# Reading a minibinder interface, swap by swap

The surface this binder covers on the UPF0102 protein SAMN02745752_00270 consists of a helix, the loop and strand that follow it, and a neighboring loop from earlier in the chain. A 90-residue minibinder lays its first two helices across this patch.

Target sequence: MKDQGKISRQIIGQQAEAVACSYLLNHGLQLVEKNFRCRMGEIDLIMRDGQQLVFVEVRFRSSSAYGGAAASINHNKQLKLQRAAAFYLGRLNTQPACRFDAVTLSPDSSGNPLCDNWIKNAF

Starting binder: YKGYKKFAIYLAVKSYRLVMRVAEEDEDESEVEENAELNYELFKILLKAFKEEDDDSEEHKRMIRLLERTIRRLKRLIRRLRRRRRRRRR

Predicted structure:
Amino acid sequence: MKDQGKISRQIIGQQAEAVACSYLLNHGLQLVEKNFRCRMGEIDLIMRDGQQLVFVEVRFRSSSAYGGAAASINHNKQLKLQRAAAFYLGRLNTQPACRFDAVTLSPDSSGNPLCDNWIKNAF
Amino acid sequence: YKGYKKFAIYLAVKSYRLVMRVAEEDEDESEVEENAELNYELFKILLKAFKEEDDDSEEHKRMIRLLERTIRRLKRLIRRLRRRRRRRRR
Repeated sequence: MKDQGKISRQIIGQQAEAVACSYLLNHGLQLVEKNFRCRMGEIDLIMRDGQQLVFVEVRFRSSSAYGGAAASINHNKQLKLQRAAAFYLGRLNTQPACRFDAVTLSPDSSGNPLCDNWIKNAF
Repeated sequence: YKGYKKFAIYLAVKSYRLVMRVAEEDEDESEVEENAELNYELFKILLKAFKEEDDDSEEHKRMIRLLERTIRRLKRLIRRLRRRRRRRRR
């Protein structure tokens, strides 16, 4: 929320990732790694769906219709995710099947993140 | 490079296309320059990995040519962006 400042946005972002992770675990995925970072970028969640490796982008919409700047940030986040995933895959000794998913979340009536949608093969 | 070659290239090309589109419409963002540099580094890594494989197929050769062409385009973009940044800061 804009009136809570930078620290609140960081905490809300961490909460959204935790909620998304729990949601995916409850749907049968297994956690491989959180917050993978390299020089190329970063990946919010790396999960496994059976034998398939799943790179997950977590998208939190802070409030109604704050579209422009948030959309811009999401595009740059997608770039970082795509580059980081290419780098991650390139360093594996195996060749797993993989996909990209997105989990979108919005605040509930109390402002807490709630999963809206899980988009498989989002990009 | 032992990973999933085709999918890694697909991801790199997808991000490259976004970088090129944004660069055409945005004169002044250091983020565009940084993204172009990171894509350039990624494509160089992929090219090295592809050249080290013992594969004579036409598909493999086409992938190498795609990587080489894309690297040259990124290098030109980065040079242009660096010149624009220097002029604006001065």

All structures and effects described here come from computation, and none has been confirmed by experiment. Each mutant is built from and compared with the best design so far, called the reference. Swaps are always made in the binder.

## 1. L11D and E41I

This pair of swaps is predicted to be strongly deleterious. In the reference, binder L11 rests on target A85, A86 and F100, while binder E41 forms a salt bridge with target R39. The mutant cannot be placed reliably on the target. Burying a carboxylate in a nonpolar patch and removing a charge pair could each be costly, but their effects cannot be separated here.

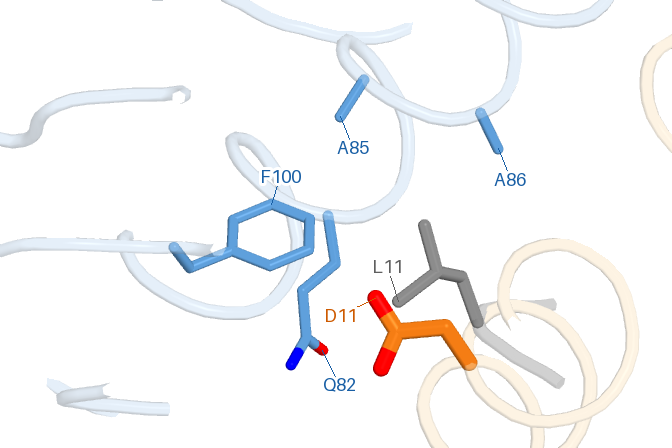
L11D beside target Q82, A85, A86 and F100, with the old side chain in gray, the new one in orange and target residues in blue. Each close-up shows one of several predicted models, with close polar atoms joined by dashes; some don't hold up in repeat predictions, and the text doesn't count them.

## 2. L11V

With L11V, the modelled interaction gets stronger. Valine keeps target A86 and F100 and trades A85 for Q82. Elsewhere, binder A8 replaces F7 against target L89, and binder L42 reaches target F87. A shorter side chain that is still hydrophobic may let the helices settle more snugly. This mutant becomes the reference.

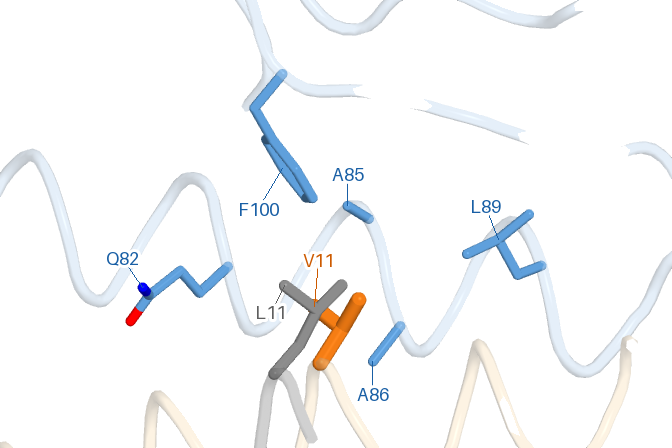
L11V among target Q82, A85, A86, L89 and F100.

## 3. A8V

Predicted affinity is lower for A8V. Both alanine and valine touch target L89, but binder L42 loses its contact with target F87. The added bulk may prop the binder away from the surface, so a change on the first helix is felt on the second. A8 stays.

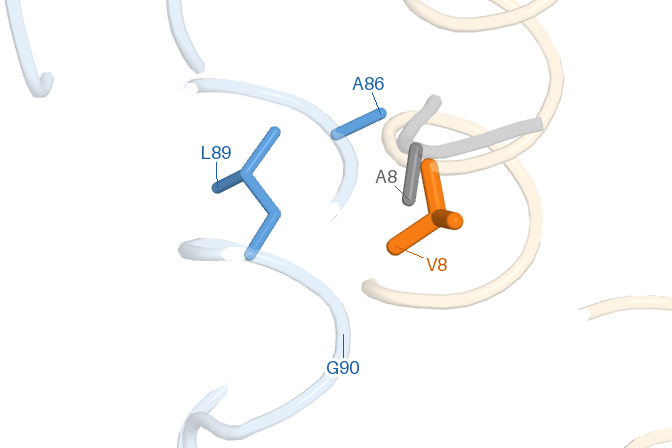
A8V near target A86, L89 and G90.

## 4. L38D

L38D brings a large predicted loss. Leucine, on the second helix, lies against target R83. Aspartate instead meets target R39 and M40, forming a salt bridge with R39. Arginine has a long aliphatic stem that a leucine can pack against, and the new charge pair apparently does not make up for losing that fit. The reference keeps L38.

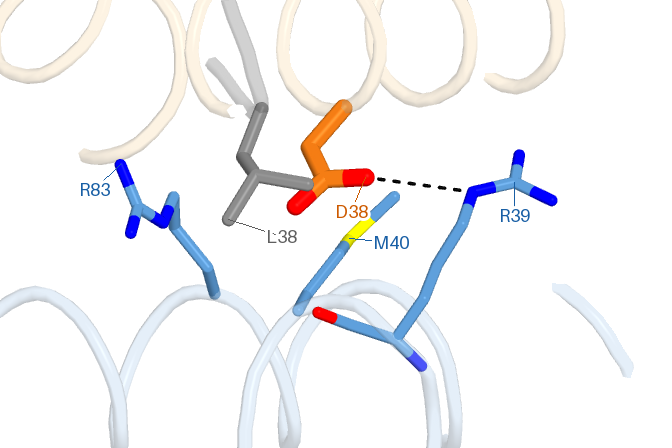
L38D with target R39, M40 and R83.

## 5. V22N

This swap is computed to be highly unfavorable and is dropped. Valine, late in the first helix, touches target H75, whereas polar asparagine finds no lasting partner. The binder shifts: its Y4 and F7 pick up contacts, but its A8, V11 and L18 lose target L89, F100 and H75, respectively. Valine may help hold the whole helix in register.

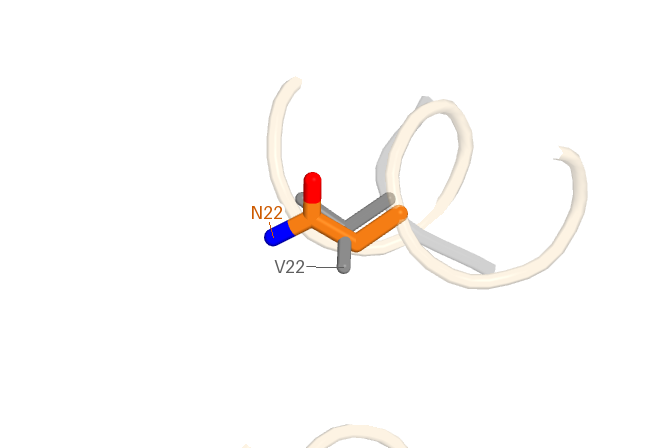
V22N, with the old binder laid onto the new pose and no target residue close enough to draw.

## 6. V11S and N39D

Together, these swaps are predicted to be severely deleterious, and neither is kept. Binder V11 had nestled against target Q82, A86 and F100, while binder N39 only grazed target R83. No dependable binding pose emerges for the mutant. Serine's small, polar side chain seems a poor match for the site valine fills, although N39D may also contribute.

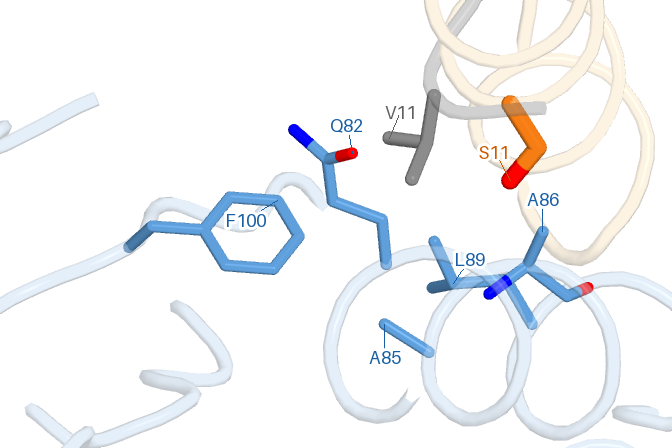
V11S, laid onto the earlier pose, beside target Q82, A85, A86, L89 and F100.

## 7. V22A and I45V

The modelled interaction gets much weaker with this pair, so the reference stands. Position 45 still touches target F87 as valine, but alanine at 22 no longer holds target H75, and binder L18 loses H75 too. The same contacts disappeared with V22N, which suggests that position 22 needs some nonpolar bulk. The share due to I45V is unknown.

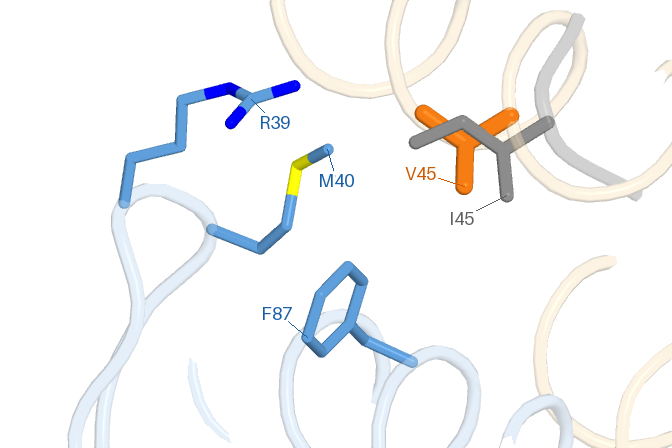
I45V near target R39, M40 and F87.

## 8. K5T

K5T is predicted to be roughly neutral. Lysine hydrogen-bonds to the backbone of target G90 and meets target Q95 through packing and a hydrogen bond from its own backbone. Threonine keeps none of these consistently. Such contacts at the rim may be worth little because water competes for the same polar groups. K5 is retained.

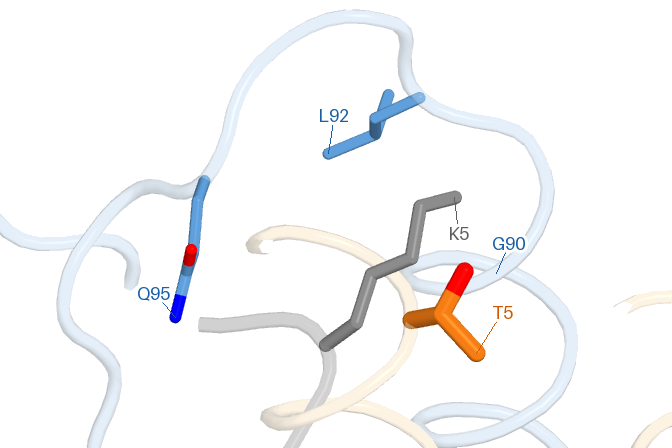
K5T alongside target G90, L92 and Q95.

## 9. K2R and A8V

Predicted affinity is far lower for this combination, which is discarded. Binder K2, in the opening loop, has no stable target partner, and binder A8 touches target L89. The mutant's placement is uncertain. A8V alone gave a smaller predicted loss, so K2R seems to add to it, for reasons the contacts do not reveal.

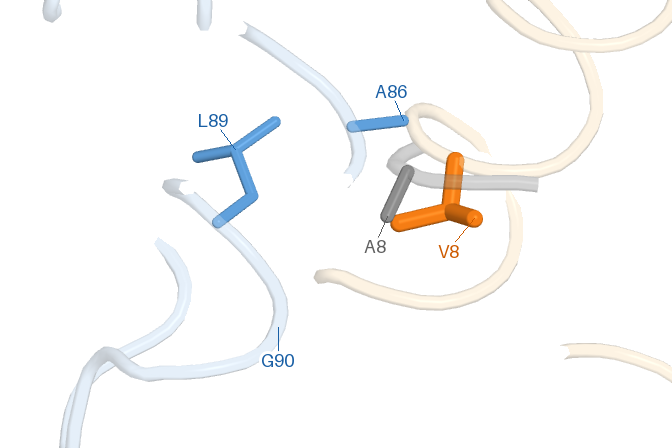
A8V with target A86, L89 and G90.

## 10. A8Q and A12E

The result of these swaps is a large predicted loss. The binder's alanines face the target helix, A8 against L89 and A12 just brushing A86. With longer, polar side chains there, the model finds no convincing pose. Crowding would fit the behavior of A8V, but neither swap is tested alone. Both alanines stay.

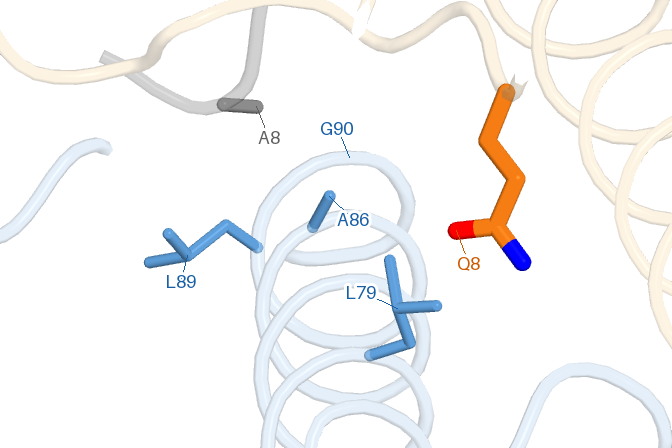
A8Q, laid onto the earlier pose, near target L79, A86, L89 and G90.

## 11. E41W

E41W is computed to be very unfavorable. Glutamate on the second helix lies against target R39 and M40 and pairs with the positive charge of R39. Tryptophan, despite its size, makes no persistent target contact. This loop seems to reward a complementary charge at position 41 more than hydrophobic area, and E41 remains.

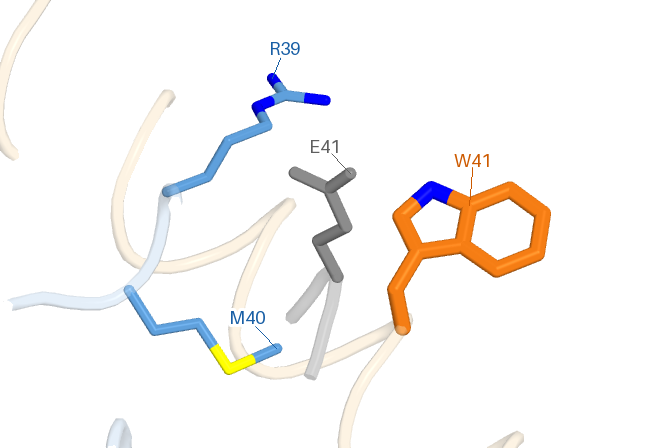
E41W next to target R39 and M40.

## 12. L38I

For L38I, the modelled interaction is much weaker. Isoleucine keeps target R83 and adds M40. Binder E31 gains a hydrogen bond to target N76, while binder A8 loses target L89. These changes hardly explain so large an effect, though branching next to the backbone may alter how the helix seats. The swap is dropped.

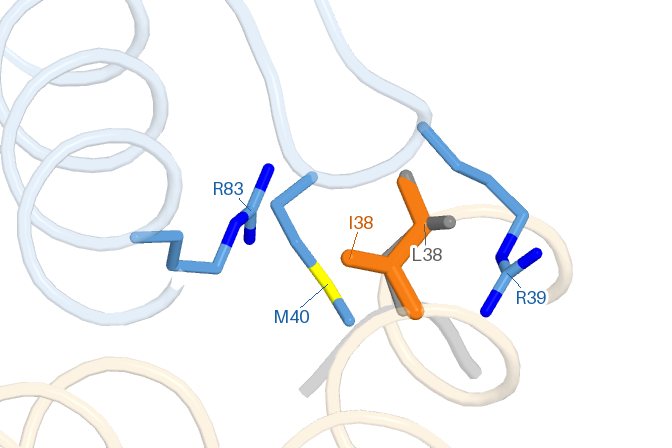
L38I among target R39, M40 and R83.

## 13. Y4R

Y4R is predicted to be beneficial. Tyrosine, just before the first helix, leans on target Q95, whereas arginine only skims N93 and Q95. The new contacts appear nearby, with binder K5 against target G90 and binder F7 against target Q95. Removing the ring may let these neighbors approach the loop more closely. This mutant is the new reference.

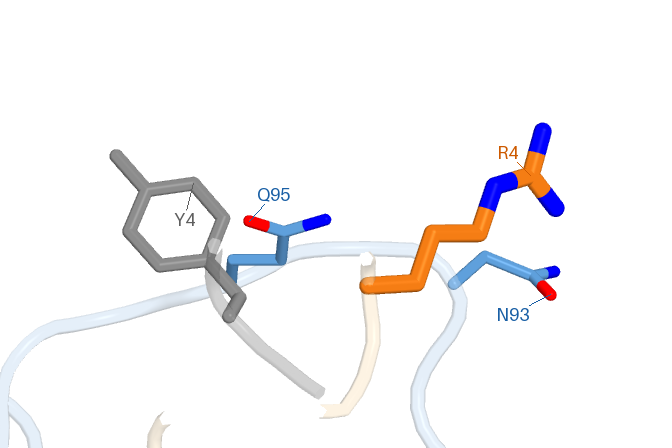
Y4R near target N93 and Q95, with the old binder laid onto the new pose.

## 14. N35Y

A large predicted loss follows from N35Y. Asparagine on the second helix hydrogen-bonds to target N76 and R83 while touching L79. With tyrosine, no trustworthy pose is found. A bulky ring probably cannot reproduce the compact amide's bonding geometry in this space. N35 is kept.

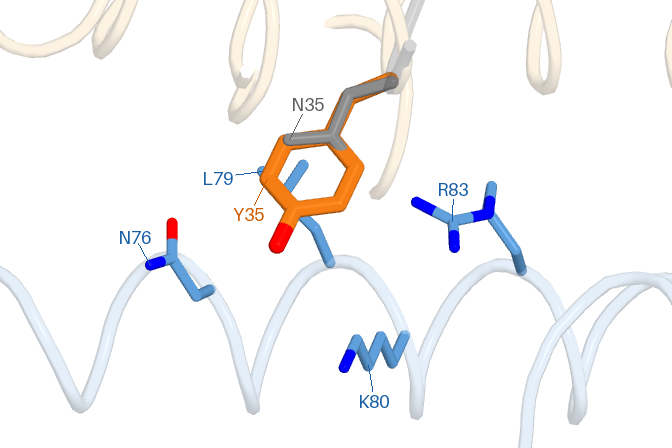
N35Y with target N76, L79, K80 and R83.

## 15. L38F

Predicted affinity drops with L38F. Phenylalanine retains target R83 and extends to R39 and M40, while binder S15 and N39 gain contacts with target Q82 and R83, respectively. Touching more residues need not mean fitting them better. Aspartate, isoleucine and phenylalanine all fall short here, which suggests that leucine's shape matters. L38 stays.

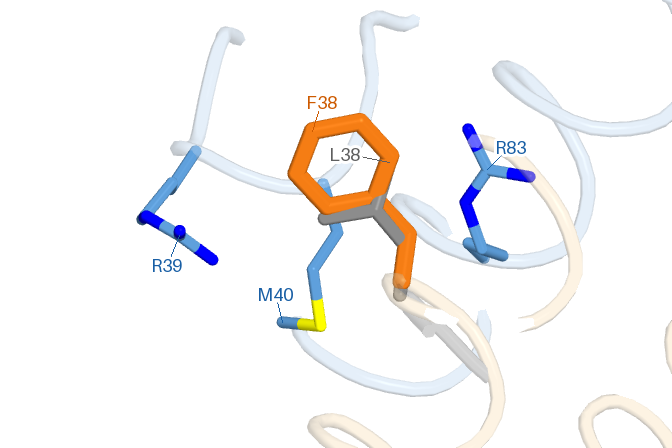
L38F beside target R39, M40 and R83.

## 16. K14R

This swap is computed to make little difference. Lysine, on the first helix, scarcely reaches target Q82 and F123. Arginine rests on target F100 and hydrogen-bonds to the backbone of F123, and binder E31 meets target N76. Immobilizing a flexible side chain may offset what those contacts offer. The reference is unchanged.

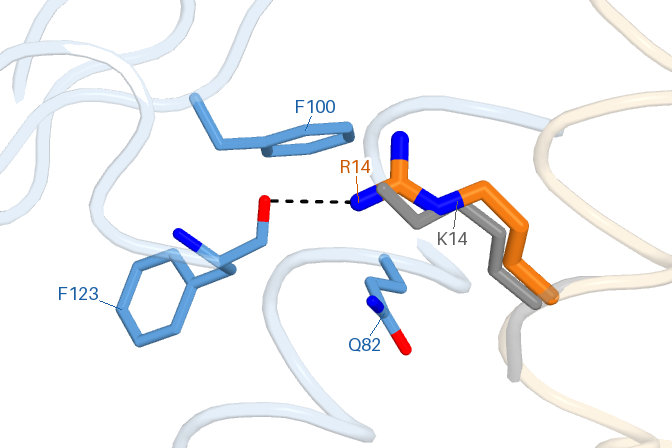
K14R near target Q82, F100 and F123.

## 17. F7R and V19L

These swaps together bring a predicted gain. Binder F7 lay along target Q95, P96 and A97. R7 packs against target L89, Q95 and C98, hydrogen-bonds to the backbone of P96, and bonds to Q95 through its own backbone. Arginine may suit this spot because it combines a nonpolar stem with a polar tip.

Binder position 19 keeps target L79 as leucine, and nearby binder S15 gains a hydrogen bond to the L79 backbone along with packing on target Q82 and R83. Neither swap can be credited alone, and both enter the reference.

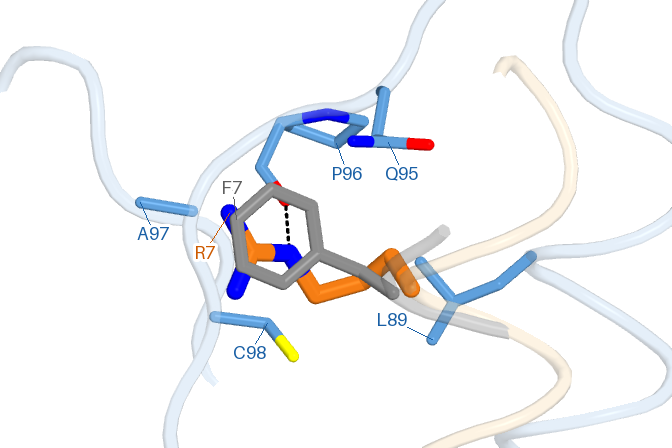
F7R among target L89, Q95, P96, A97 and C98.

## 18. L19I

The modelled interaction weakens with L19I. Isoleucine still touches target L79, and binder N39 gains target R83. However, binder S15 loses both its bond to the L79 backbone and its packing on R83, and binder E29 loses a hydrogen bond to target N76. The S15 contacts were also missing with valine at 19, hinting that branching near the backbone disturbs them. L19 is kept.

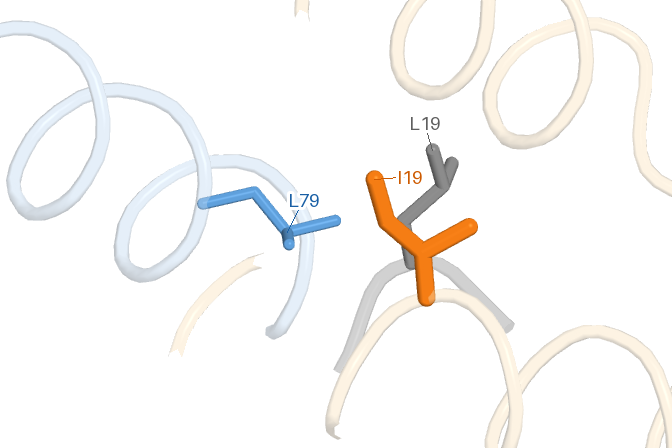
L19I against target L79.

## What this target wants from a binder

The best design is mutant 17, which carries Y4R, F7R, L11V and V19L. Its interface is modelled with confidence, and its predicted affinity is far higher than that of the starting binder.

Final binder: YKGRKKRAIYVAVKSYRLLMRVAEEDEDESEVEENAELNYELFKILLKAFKEEDDDSEEHKRMIRLLERTIRRLKRLIRRLRRRRRRRRR

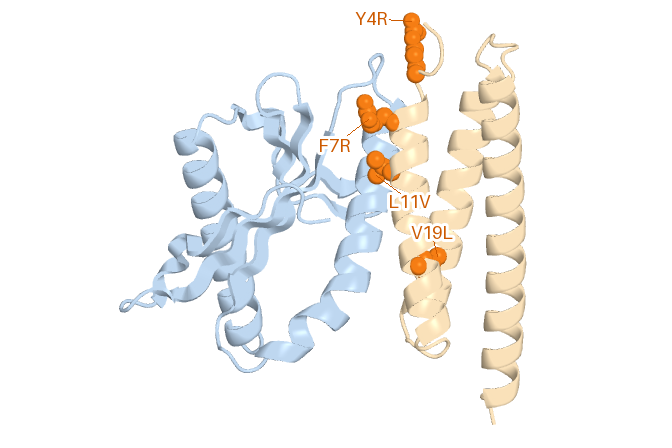
The final complex, with the target in pale blue, the binder in pale orange and side chains that differ from the start as orange spheres.

On the binder's first helix, the predictions favor nonpolar side chains of well-matched size: alanine at 8 against target L89, valine at 11 over target A85, A86 and F100, leucine at 19 on target L79, and valine at 22 beside L18 on target H75. Near the target loop, they favor arginine at binder position 4 and accommodate it at 7, where it was tested only together with V19L.

On the second helix, they favor a compact hydrogen-bonding asparagine at 35 and leucine at 38, both facing target R83, and glutamate at 41, which pairs with target R39 in earlier models. Binder L42 bridges target M40, R83, A86 and F87, although it was never varied. Binder positions 5 and 14 tolerate the swaps tried.

The predictions argue against extra bulk at binder position 8, large rings at 35 and 41, isoleucine at 19 and any of the tested replacements for L38. They also disfavor polar side chains at 22 and, on evidence from paired swaps only, at 11. Throughout, a close fit that preserves neighboring contacts is favored over simply adding new ones.